The target is a DNA-binding transcriptional regulator of the HxlR family from the archaeon Methanococcus maripaludis, and the chain shown may be one domain of it. Proteins of this family typically recognise DNA through a winged helix-turn-helix fold.

Target sequence: MILKLINKKHVKEILYLLNSADELYFAEICKNIPEAHNGSINRTLQELYDFKMVSKREEGTTKLSKTFYSISILGMESLKFYELEEKLEEKYCTNGPII

The binder is a nanobody, a single antibody domain that usually meets its target through three loops, CDR1, CDR2 and CDR3. Residues are numbered sequentially along each chain.

Starting binder sequence: QVQLVESGGGLVQAGGSLRLSCAVSGRSVFGLDMGWFRQAPGKEREFVATILAIRSKTLYADSVKGRFTISRDTAKNMVFLQMNSLKIEDTALYYCAVLIYRSSPDRPGPSDAVYWGQGTQVTVSS

A model of the two together, with the target as the first chain:
Amino acid sequence: MILKLINKKHVKEILYLLNSADELYFAEICKNIPEAHNGSINRTLQELYDFKMVSKREEGTTKLSKTFYSISILGMESLKFYELEEKLEEKYCTNGPII
Amino acid sequence: QVQLVESGGGLVQAGGSLRLSCAVSGRSVFGLDMGWFRQAPGKEREFVATILAIRSKTLYADSVKGRFTISRDTAKNMVFLQMNSLKIEDTALYYCAVLIYRSSPDRPGPSDAVYWGQGTQVTVSS
Repeated sequence: MILKLINKKHVKEILYLLNSADELYFAEICKNIPEAHNGSINRTLQELYDFKMVSKREEGTTKLSKTFYSISILGMESLKFYELEEKLEEKYCTNGPII
Repeated sequence: QVQLVESGGGLVQAGGSLRLSCAVSGRSVFGLDMGWFRQAPGKEREFVATILAIRSKTLYADSVKGRFTISRDTAKNMVFLQMNSLKIEDTALYYCAVLIYRSSPDRPGPSDAVYWGQGTQVTVSS
């Protein structure tokens, strides 16, 4: 379950981005992942929220609300999977990962 | 809350070496875009080096490329700046920072930093 989710498109970028700040609202997240459509980011954030890897709070009225996202403890701990992947590839794979 | 504490600054002769450290609390340094900036008296804070979370890519200001090396140690939760072949022009207050940059990861600036350390002084004498 966790490994399937963290390997989905844009999840790594979103988690790293949210890890670098206390919170970001939706438009700030989209600006920092310019290769992704806003709808794709929104669906991915909802999946992460449902899995409890991110938290959200809303500010403003229902018509003009901003949704702010932050990384949860589970989200932060899940970054250890990416770290282990990099370490294993660096140590045991001669070519390393291609960007 | 993320907190950054720099250390390792001091007085060093031109041509010498110095290693700066940045202790990070509140987050693992793995998964952070981290950087070093510097500010000489009367000048604006300028980019020195960054190490990105994704792909562990490093980027350096042209003025330090080949002389400085940024690295991180996730076990100690620290980021380092190894400074070799120091020049008088490297004299500055050096800051560790956590970055979020908007649309151009090639050109980090002070406005991309979301957390700053207090800074550590490096003074290079002839």

The site on the target is mostly helical. One helix presents K12, E13, Y16 and L17, and runs into a polar turn at N19, S20, A21 and D22, with L24 just beyond. A second patch mixes greasy M76 and L79 with charged E83, E86, K87 and E89. A binder here must satisfy oily, polar and acidic surfaces side by side.

Every structure here is a model, and every outcome is a computed prediction of binding, not a laboratory measurement. The starting design is the first reference.

## Trial 1: I54Y, R55G and S56G

The mutations I54→Y, R55→G and S56→G all fall in CDR2. In the reference, I54 rests against the target's Y16, while R55 and S56 only graze E86.

This binder is predicted to bind more weakly than the reference, which stays in place. The model does not place the variant reliably, so no new contacts can be read. Two glycines remove both side chains near E86, including a positive charge that suits an acid, and this may contribute. The three changes cannot be separated.

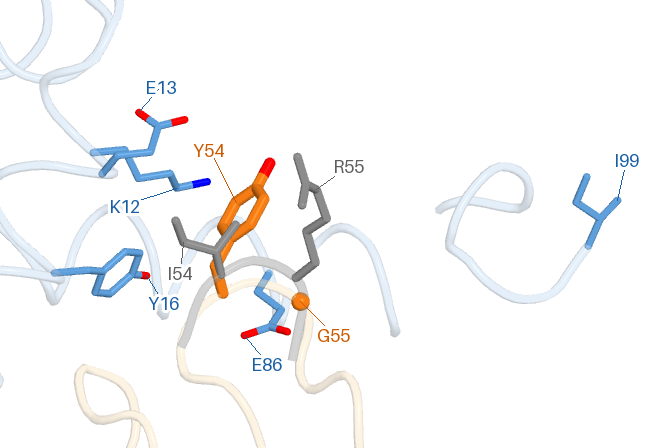
I54→Y and R55→G near the target's Y16 and E86, with the old side chains in gray, the new ones in orange and the target's residues in blue. Each close-up shows one of several predicted models, with close polar atoms joined by dashes; the description keeps to bonds found in a majority of the models.

## Trial 2: F30R, L32H and Y115W

F30→R and L32→H change CDR1, and Y115→W changes CDR3. F30 lies against the target's Y16, L79, Y82 and E83, L32 against N19 and S20, and Y115 hydrogen-bonds to D22.

The triple variant's predicted binding falls far below that of the reference, which is kept. Its placement is too uncertain to show replacement contacts. Arginine could in principle attract E83, but it gives up the aromatic ring that F30 sets against Y16 and L79, a plausible part of the loss.

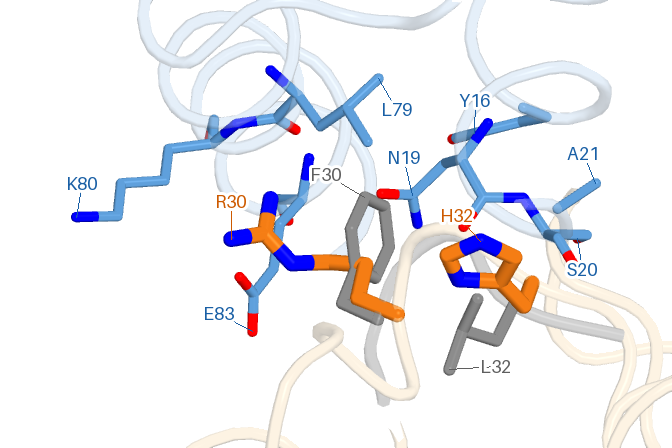
F30→R and L32→H, laid onto the earlier design's pose, near the target's Y16, N19, L79 and E83.

## Trial 3: F30S, I54Y and I100Y

One mutation falls in each loop: F30→S in CDR1, I54→Y in CDR2 and I100→Y in CDR3. F30 and I54 both touch the target's Y16, F30 also covering L79, Y82 and E83. I100 packs among L17, S20, A21 and L24.

Grafting these three onto the reference is predicted to loosen its grip on the target greatly, so they are dropped. No trustworthy pose shows what the new residues do. Serine is small and polar, so it probably cannot cover the surface that phenylalanine did, though the other two changes may share the blame.

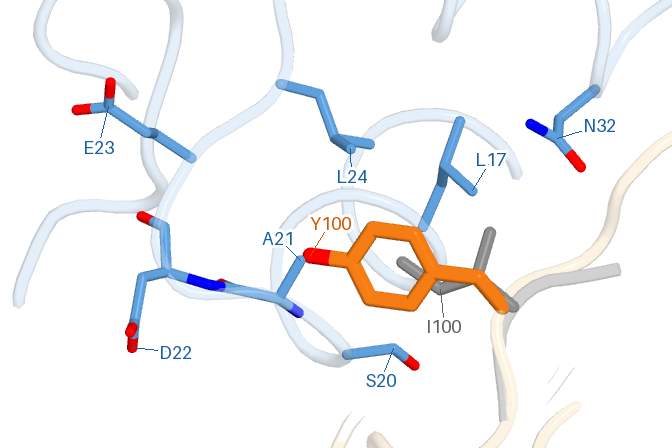
I100→Y, laid onto the earlier design's pose, near the target's L17, S20, A21 and L24.

## Trial 4: F30W

F30→W is tested alone in CDR1. The phenylalanine it replaces packs on the target's Y16, L79, Y82 and E83.

This binder is predicted to bind more strongly than the reference, and it becomes the new reference. W30 packs on L79, K80 and E83 and hydrogen-bonds to E83. Elsewhere, Y101 gains a backbone hydrogen bond to S20, while R27 loses its packing on M76 and L32 its packing on S20. Tryptophan keeps a broad aromatic surface and adds a polar group, which likely suits a spot where oily L79 lies near acidic E83.

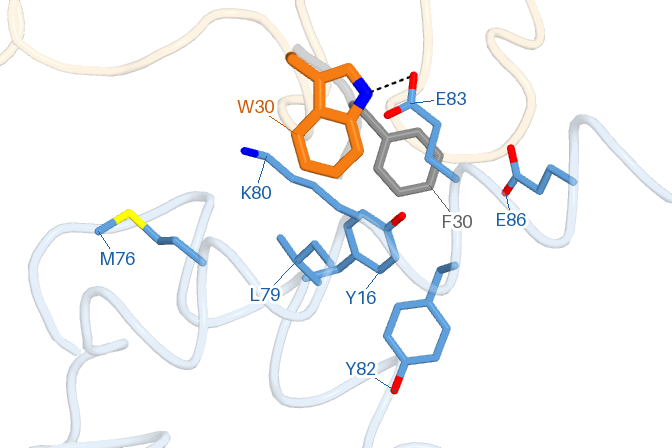
F30→W near the target's L79, K80 and E83.

## Trial 5: G31P, L99M and Y115V

G31→P is in CDR1, and L99→M and Y115→V are in CDR3. The backbone of G31 hydrogen-bonds to the target's N19, L99 lightly brushes S20, and Y115 hydrogen-bonds to D22.

The triple variant is predicted to underperform the reference by a wide margin, and the reference stands. The new contacts cannot be resolved. Valine has no polar side-chain group to replace tyrosine's bond to D22, which may be one cost. Rigid proline may be another, and the trial does not divide the loss between them.

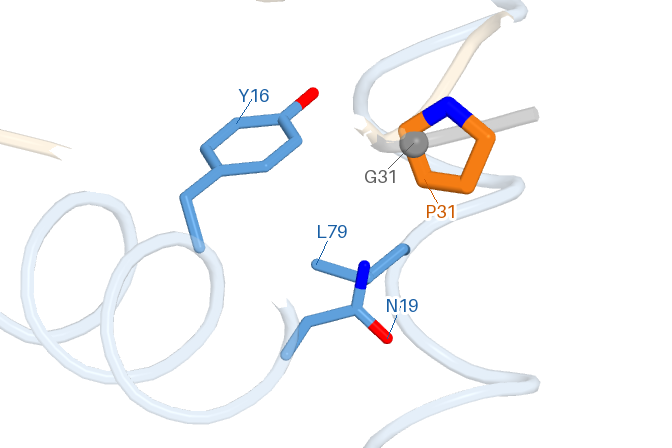
G31→P near the target's Y16, N19 and L79.

## Trial 6: I100Y and Y115R

Both mutations, I100→Y and Y115→R, are in CDR3. I100 now packs on the target's L17 and L24, and Y115 hydrogen-bonds to D22.

Grafting the pair onto the reference is predicted to weaken its hold on the target severely. Neither mutation is carried forward. The modelled placement is unreliable, so the fate of those contacts is unknown. Tyrosine is larger and more polar than isoleucine, and may sit poorly between two leucines. Arginine's charge might have favored D22, but any such benefit does not rescue the pair.

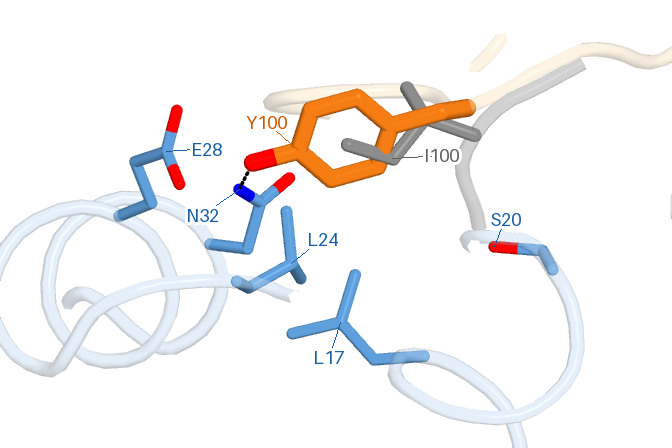
I100→Y near the target's L17, S20 and L24.

## Trial 7: W30Y, G31N and Y115W

W30→Y and G31→N are neighbors in CDR1, and Y115→W is in CDR3. W30 packs on the target's L79, K80 and E83 and hydrogen-bonds to E83. G31 offers a backbone hydrogen bond to N19, and Y115 hydrogen-bonds to D22.

This binder is predicted to bind more strongly than the reference, and all three mutations are carried forward. Y30 packs on E83 and K87 and hydrogen-bonds to E86. N31 keeps the backbone bond to N19 and adds packing on L79. W115 trades the bond to D22 for packing on S20, A21 and D22. R27 gains hydrogen bonds to N19 and to the backbone of A21, and again packs on M76, while I54 loses contact with K12. The broader contact made by these side chains probably helps, but no single change can claim the gain.

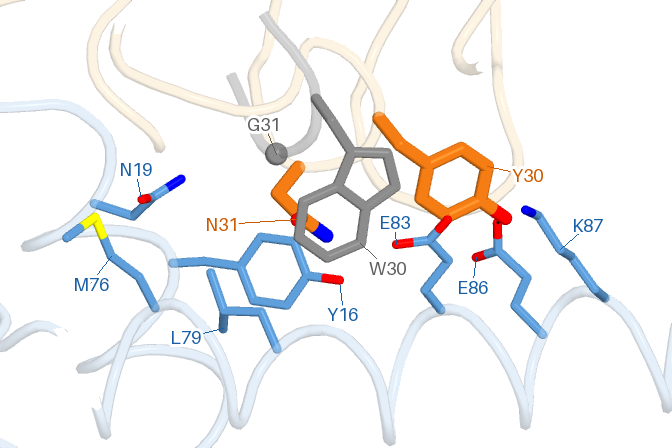
W30→Y and G31→N near the target's N19, L79, E83, E86 and K87.

## Trial 8: I54N, R102N and W115M

I54→N lies in CDR2, and R102→N and W115→M in CDR3. I54 packs on the target's Y16, R102 skims N32, and W115 covers S20, A21 and D22.

The triple variant's predicted binding is much poorer than the reference's, so the reference is unchanged. No clear replacement contacts emerge from the model. Asparagine is polar where isoleucine met an aromatic ring, a likely handicap, though losing tryptophan's broad surface at 115 could matter as much.

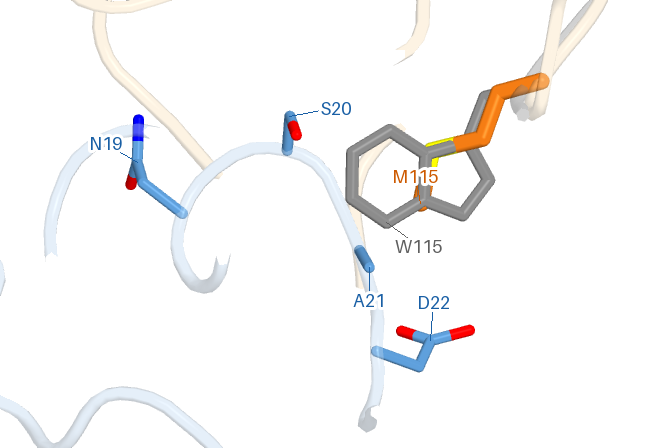
W115→M, laid onto the earlier design's pose, near the target's S20, A21 and D22.

## Trial 9: R27W, I54T and L99N

R27→W is in CDR1, I54→T in CDR2 and L99→N in CDR3. The side chain of R27 hydrogen-bonds to the target's N19 and to the backbone of N19 and A21, and also packs on M76. I54 packs on Y16, and L99 makes slight contact with S20.

Grafting these mutations onto the reference is predicted to cost it much of its grip, and they are discarded. The model cannot settle the variant's position. Tryptophan is bulky and uncharged, and probably cannot replace arginine's set of hydrogen bonds. The other two changes remain possible contributors.

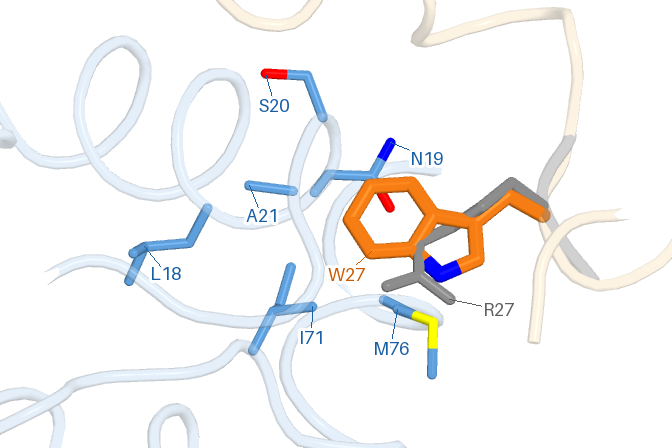
R27→W, laid onto the earlier design's pose, near the target's N19, A21 and M76.

## Trial 10: I100M and Y101G

Adjacent CDR3 residues change here: I100→M and Y101→G. I100 packs on the target's L17. Y101 packs on E13, Y16 and L17, and its backbone hydrogen-bonds to S20.

This binder is predicted to bind far more weakly than the reference, which remains. Its pose is not dependable enough to describe new contacts. Glycine has no side chain to cover E13, Y16 and L17, a likely source of loss. Methionine stays hydrophobic, and its own effect is unknown.

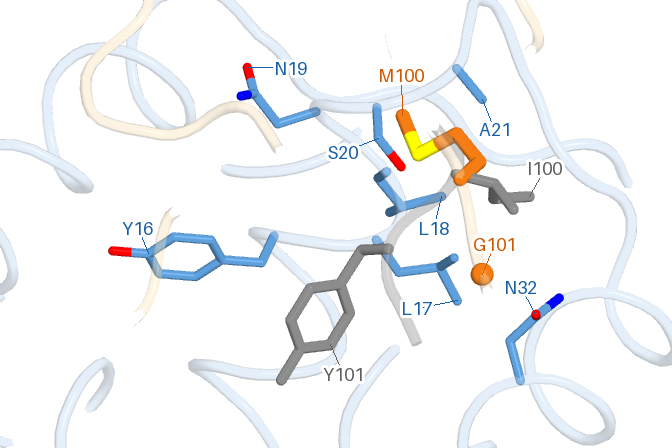
Y101→G and I100→M, laid onto the earlier design's pose, near the target's Y16, L17 and S20.

## Trial 11: N31R, L32V and S103L

N31→R and L32→V are in CDR1, and S103→L is in CDR3. N31 packs on the target's L79 and makes a backbone hydrogen bond to N19. L32 packs on N19 and S20, and S103 hydrogen-bonds to E35.

The triple variant is predicted to fall far short of the reference, and none of it is retained. The new interface is not confidently modelled. Leucine's side chain cannot hydrogen-bond to E35 as serine's can, so that is one probable cost among three changes.

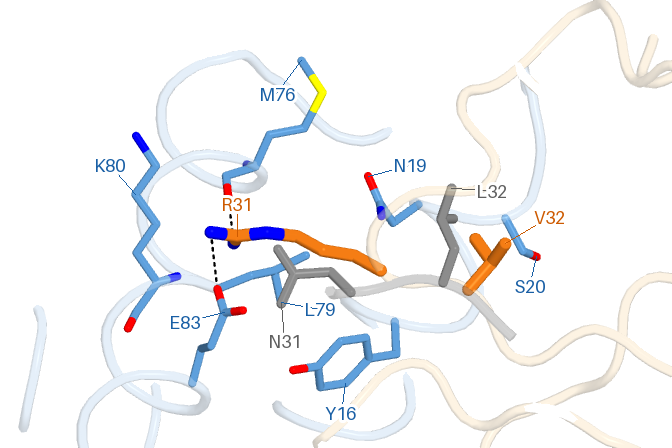
N31→R and L32→V near the target's N19, S20 and L79.

## Trial 12: Y30D and Y101K

Y30→D is in CDR1 and Y101→K in CDR3. Y30 packs on the target's E83 and K87 and hydrogen-bonds to E86. Y101 packs on E13, Y16 and L17, with a backbone hydrogen bond to S20.

Grafting this pair onto the reference is predicted to loosen its grip drastically, so both tyrosines stay. The replacements have no reliable modelled position. Aspartate brings negative charge close to E83 and E86, where repulsion is likely. Lysine might have attracted E13, but the pair shows no net benefit.

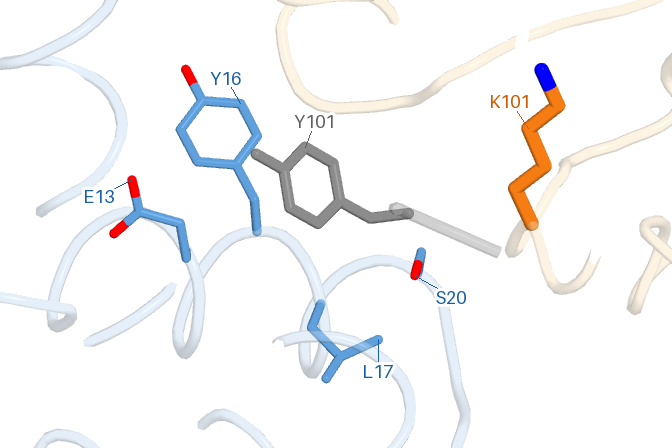
Y101→K, laid onto the earlier design's pose, near the target's E13, Y16, L17 and S20.

## Trial 13: N31L, A53I and Y101Q

The mutations are N31→L in CDR1, A53→I in CDR2 and Y101→Q in CDR3. N31 packs on the target's L79 and bonds through its backbone to N19. A53 packs on Y16. Y101 packs on E13, Y16 and L17 and makes a backbone hydrogen bond to S20.

This binder is predicted to bind far more weakly than the reference, which is kept. Here the contacts can be read. L31 and I53 preserve those of the residues they replace. Q101 keeps the backbone bond and touches Y16 and S20, but loses E13 and L17. R102 gains packing and a hydrogen bond with N32, and S103 packs on E13. Against that, Y30 loses its bond to E86, L32 its packing on N19, and R55 its packing on E86. Glutamine's lack of an aromatic ring may explain part of the decline.

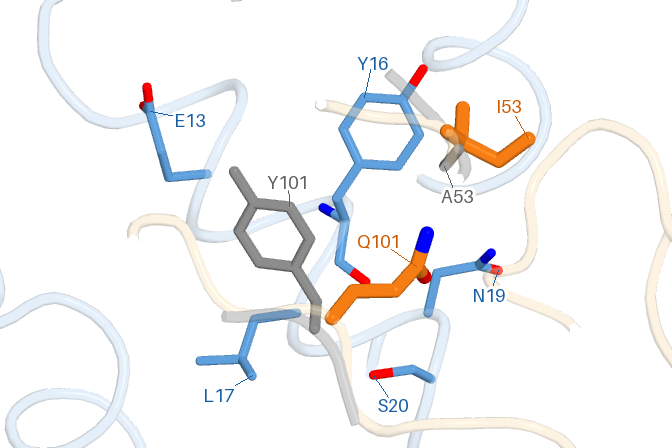
Y101→Q and A53→I near the target's E13, Y16, L17 and S20.

## Trial 14: R27K, N31G and L32I

All three mutations, R27→K, N31→G and L32→I, are in CDR1. R27 hydrogen-bonds to the target's N19 and to the backbone of N19 and A21, and packs on M76. N31 touches L79 and holds N19 through its backbone, while L32 packs on N19 and S20.

The triple variant's predicted binding drops far below the reference's, so the reference holds. K27 keeps both kinds of bond to N19 but loses A21 and M76. G31 keeps its backbone bond but loses L79, and I32 retains only N19. Y30 also loses K87, and W115 loses S20. Smaller or differently shaped side chains seem to leave this edge less well covered, even with charge preserved at 27.

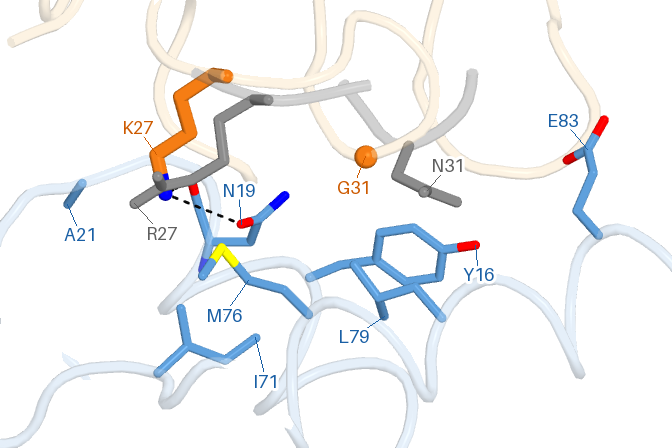
R27→K and N31→G near the target's N19, A21, M76 and L79.

## Trial 15: L32I, I54L and Y101W

L32→I is in CDR1, I54→L in CDR2 and Y101→W in CDR3. L32 packs on the target's N19 and S20, I54 on Y16, and Y101 on E13, Y16 and L17, with a backbone hydrogen bond to S20.

Grafting these onto the reference is predicted to weaken its hold greatly, and they are not adopted. The model gives no firm view of the new contacts. All three replacements are hydrophobic, so polarity alone does not explain the result. Tryptophan's extra bulk at 101 may fit poorly, but this is uncertain.

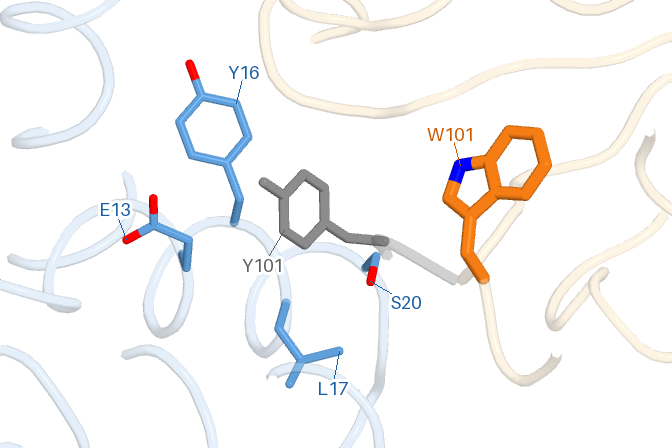
Y101→W, laid onto the earlier design's pose, near the target's E13, Y16, L17 and S20.

## Trial 16: R27T, Y30E and S56K

R27→T and Y30→E are in CDR1, and S56→K is in CDR2. R27 hydrogen-bonds to the target's N19 and the backbone of N19 and A21, and packs on M76. Y30 packs on E83 and K87 and hydrogen-bonds to E86. S56 has no steady contact.

This binder is predicted to bind far more weakly than the reference, which is unchanged. Its placement is unresolved. Glutamate near E83 and E86 probably invites repulsion, while short threonine is unlikely to reach all that arginine did. Lysine's contribution cannot be told apart.

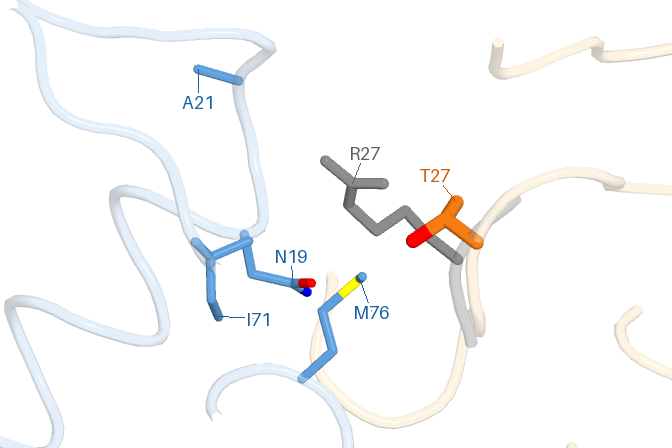
R27→T, laid onto the earlier design's pose, near the target's N19, A21 and M76.

## Trial 17: M34I and V114Q

M34→I is in CDR1 and V114→Q in CDR3. M34 has no steady contact with the target, and V114 only lightly meets S20 and A21.

The double variant is predicted to outperform the reference, and both mutations are carried forward. I34 still makes no steady contact, and Q114 still meets S20 and A21 only lightly. These contacts do not explain the gain. A subtle effect within the binder is possible, but neither mutation can be credited separately.

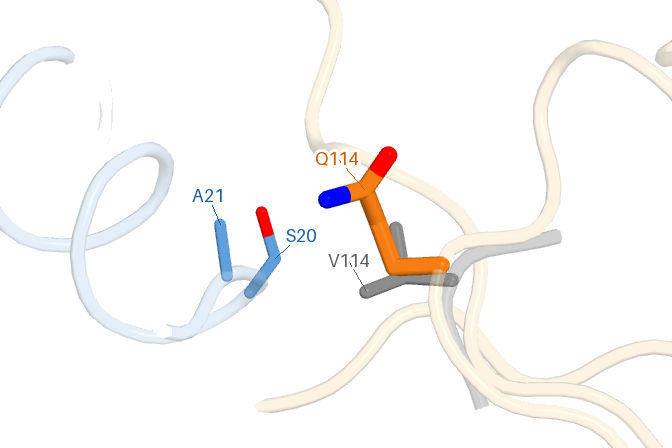
V114→Q near the target's S20 and A21.

## Trial 18: R55G and L99V

R55→G is in CDR2 and L99→V in CDR3. R55 now packs on the target's E86, bonds to it through its backbone, and forms a salt bridge with E89. L99 lightly touches S20.

Grafting the pair onto the reference is predicted to loosen its grip, and the reference stays. G55 barely reaches E86, and the salt bridge is gone; V99 meets S20 much as leucine did. V98 gains packing on S20, but Y30 loses K87, N31 its backbone bond to N19, and Y101 its packing on E13. Losing arginine's positive charge beside two acids is a likely cause.

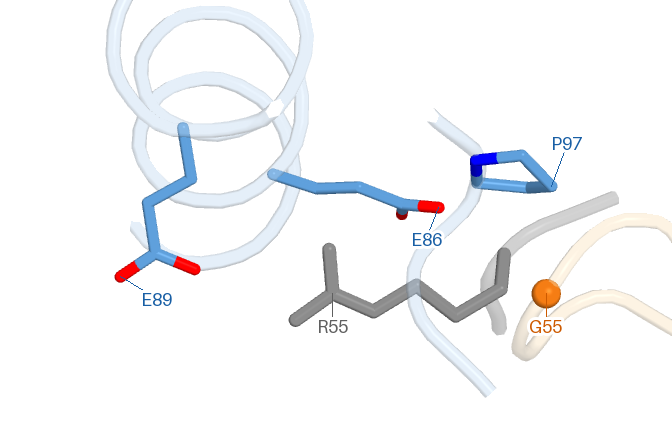
R55→G near the target's E86 and E89.

## Trial 19: L52Q, R55G and L99V

L52→Q and R55→G are in CDR2, and L99→V is in CDR3. L52 has no steady target contact. R55 packs on and backbone-bonds to the target's E86 and forms a salt bridge with E89, while L99 lightly meets S20.

This binder is predicted to bind far more weakly than the reference, which stands. G55 loses the target entirely, Q52 makes no steady contact, and V99 still brushes S20. Y30 gains E86 but loses K87. N31 packs on and hydrogen-bonds to Y16 but loses its backbone bond to N19, and Y101 loses E13. Since the previous trial made the other two changes to the same reference, L52→Q appears to deepen the loss. A polar residue may disturb the binder's own packing there.

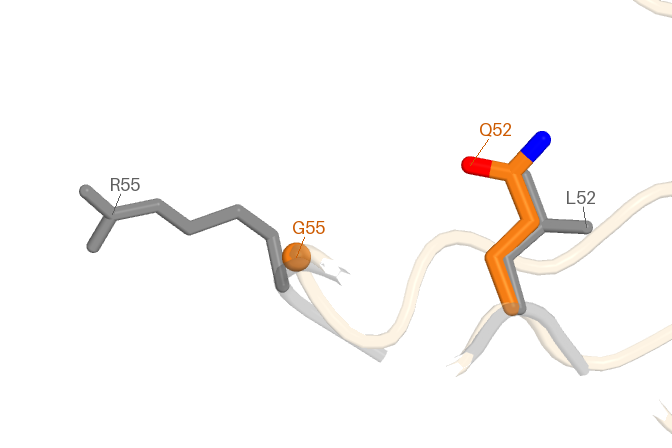
R55→G and L52→Q, with the old binder laid onto the new pose and no target residue close enough to be drawn.

## The best design

The best design is the reference set in trial 17. It differs from the start by F30→Y, G31→N, M34→I, V114→Q and Y115→W, and its predicted binding is far stronger than the starting design's.

Final binder sequence: QVQLVESGGGLVQAGGSLRLSCAVSGRSVYNLDIGWFRQAPGKEREFVATILAIRSKTLYADSVKGRFTISRDTAKNMVFLQMNSLKIEDTALYYCAVLIYRSSPDRPGPSDAQWWGQGTQVTVSS

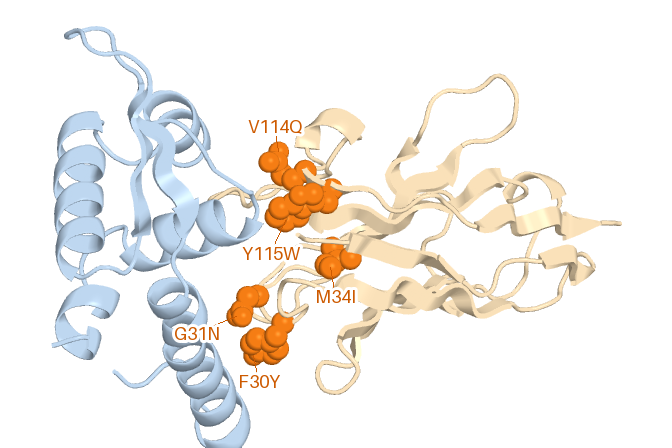
The whole final complex, with the target in pale blue, the binder in pale orange and the side chains that differ from the start as orange spheres.

## What this target wants from a binder

At 30, the predictions favor a large aromatic residue with a polar group, beside L79, E83, E86 and K87. Tryptophan improves on phenylalanine by itself, and tyrosine succeeds in company. Serine, arginine and the two acids all appear in losing combinations; avoid negative charge near E83 and E86.

At 27, keep arginine for N19, A21 and M76. Lysine, threonine and tryptophan each fail in combination. At 31, asparagine is favored, adding contact with L79 while its backbone holds N19. Leucine at 32 is the safe choice for N19 and S20, though its replacements were never tested alone.

In CDR2, retain A53 and I54 against Y16, and R55 for E86 and E89. Every trial that removes R55 loses predicted strength, always alongside other changes. Keep L52 hydrophobic, even though it has no steady target contact.

In CDR3, I100 suits L17 and L24, and Y101 suits E13, Y16 and L17. No tested replacement at either does well, but none was isolated. S103 offers a useful polar partner for E35. Tryptophan at 115 covers S20, A21 and D22 in the best design, yet it also appears in an early losing trio, so its value may depend on its neighbors. Isoleucine at 34 and glutamine at 114 are favored as a pair, for reasons the contacts do not reveal.

Overall, the predictions favor broad aromatic cover over the helices, positive charge near the acids, and hydrogen bonds at the polar turn. They disfavor added acids near E83 and E86, and the loss of side chains that already span several target residues.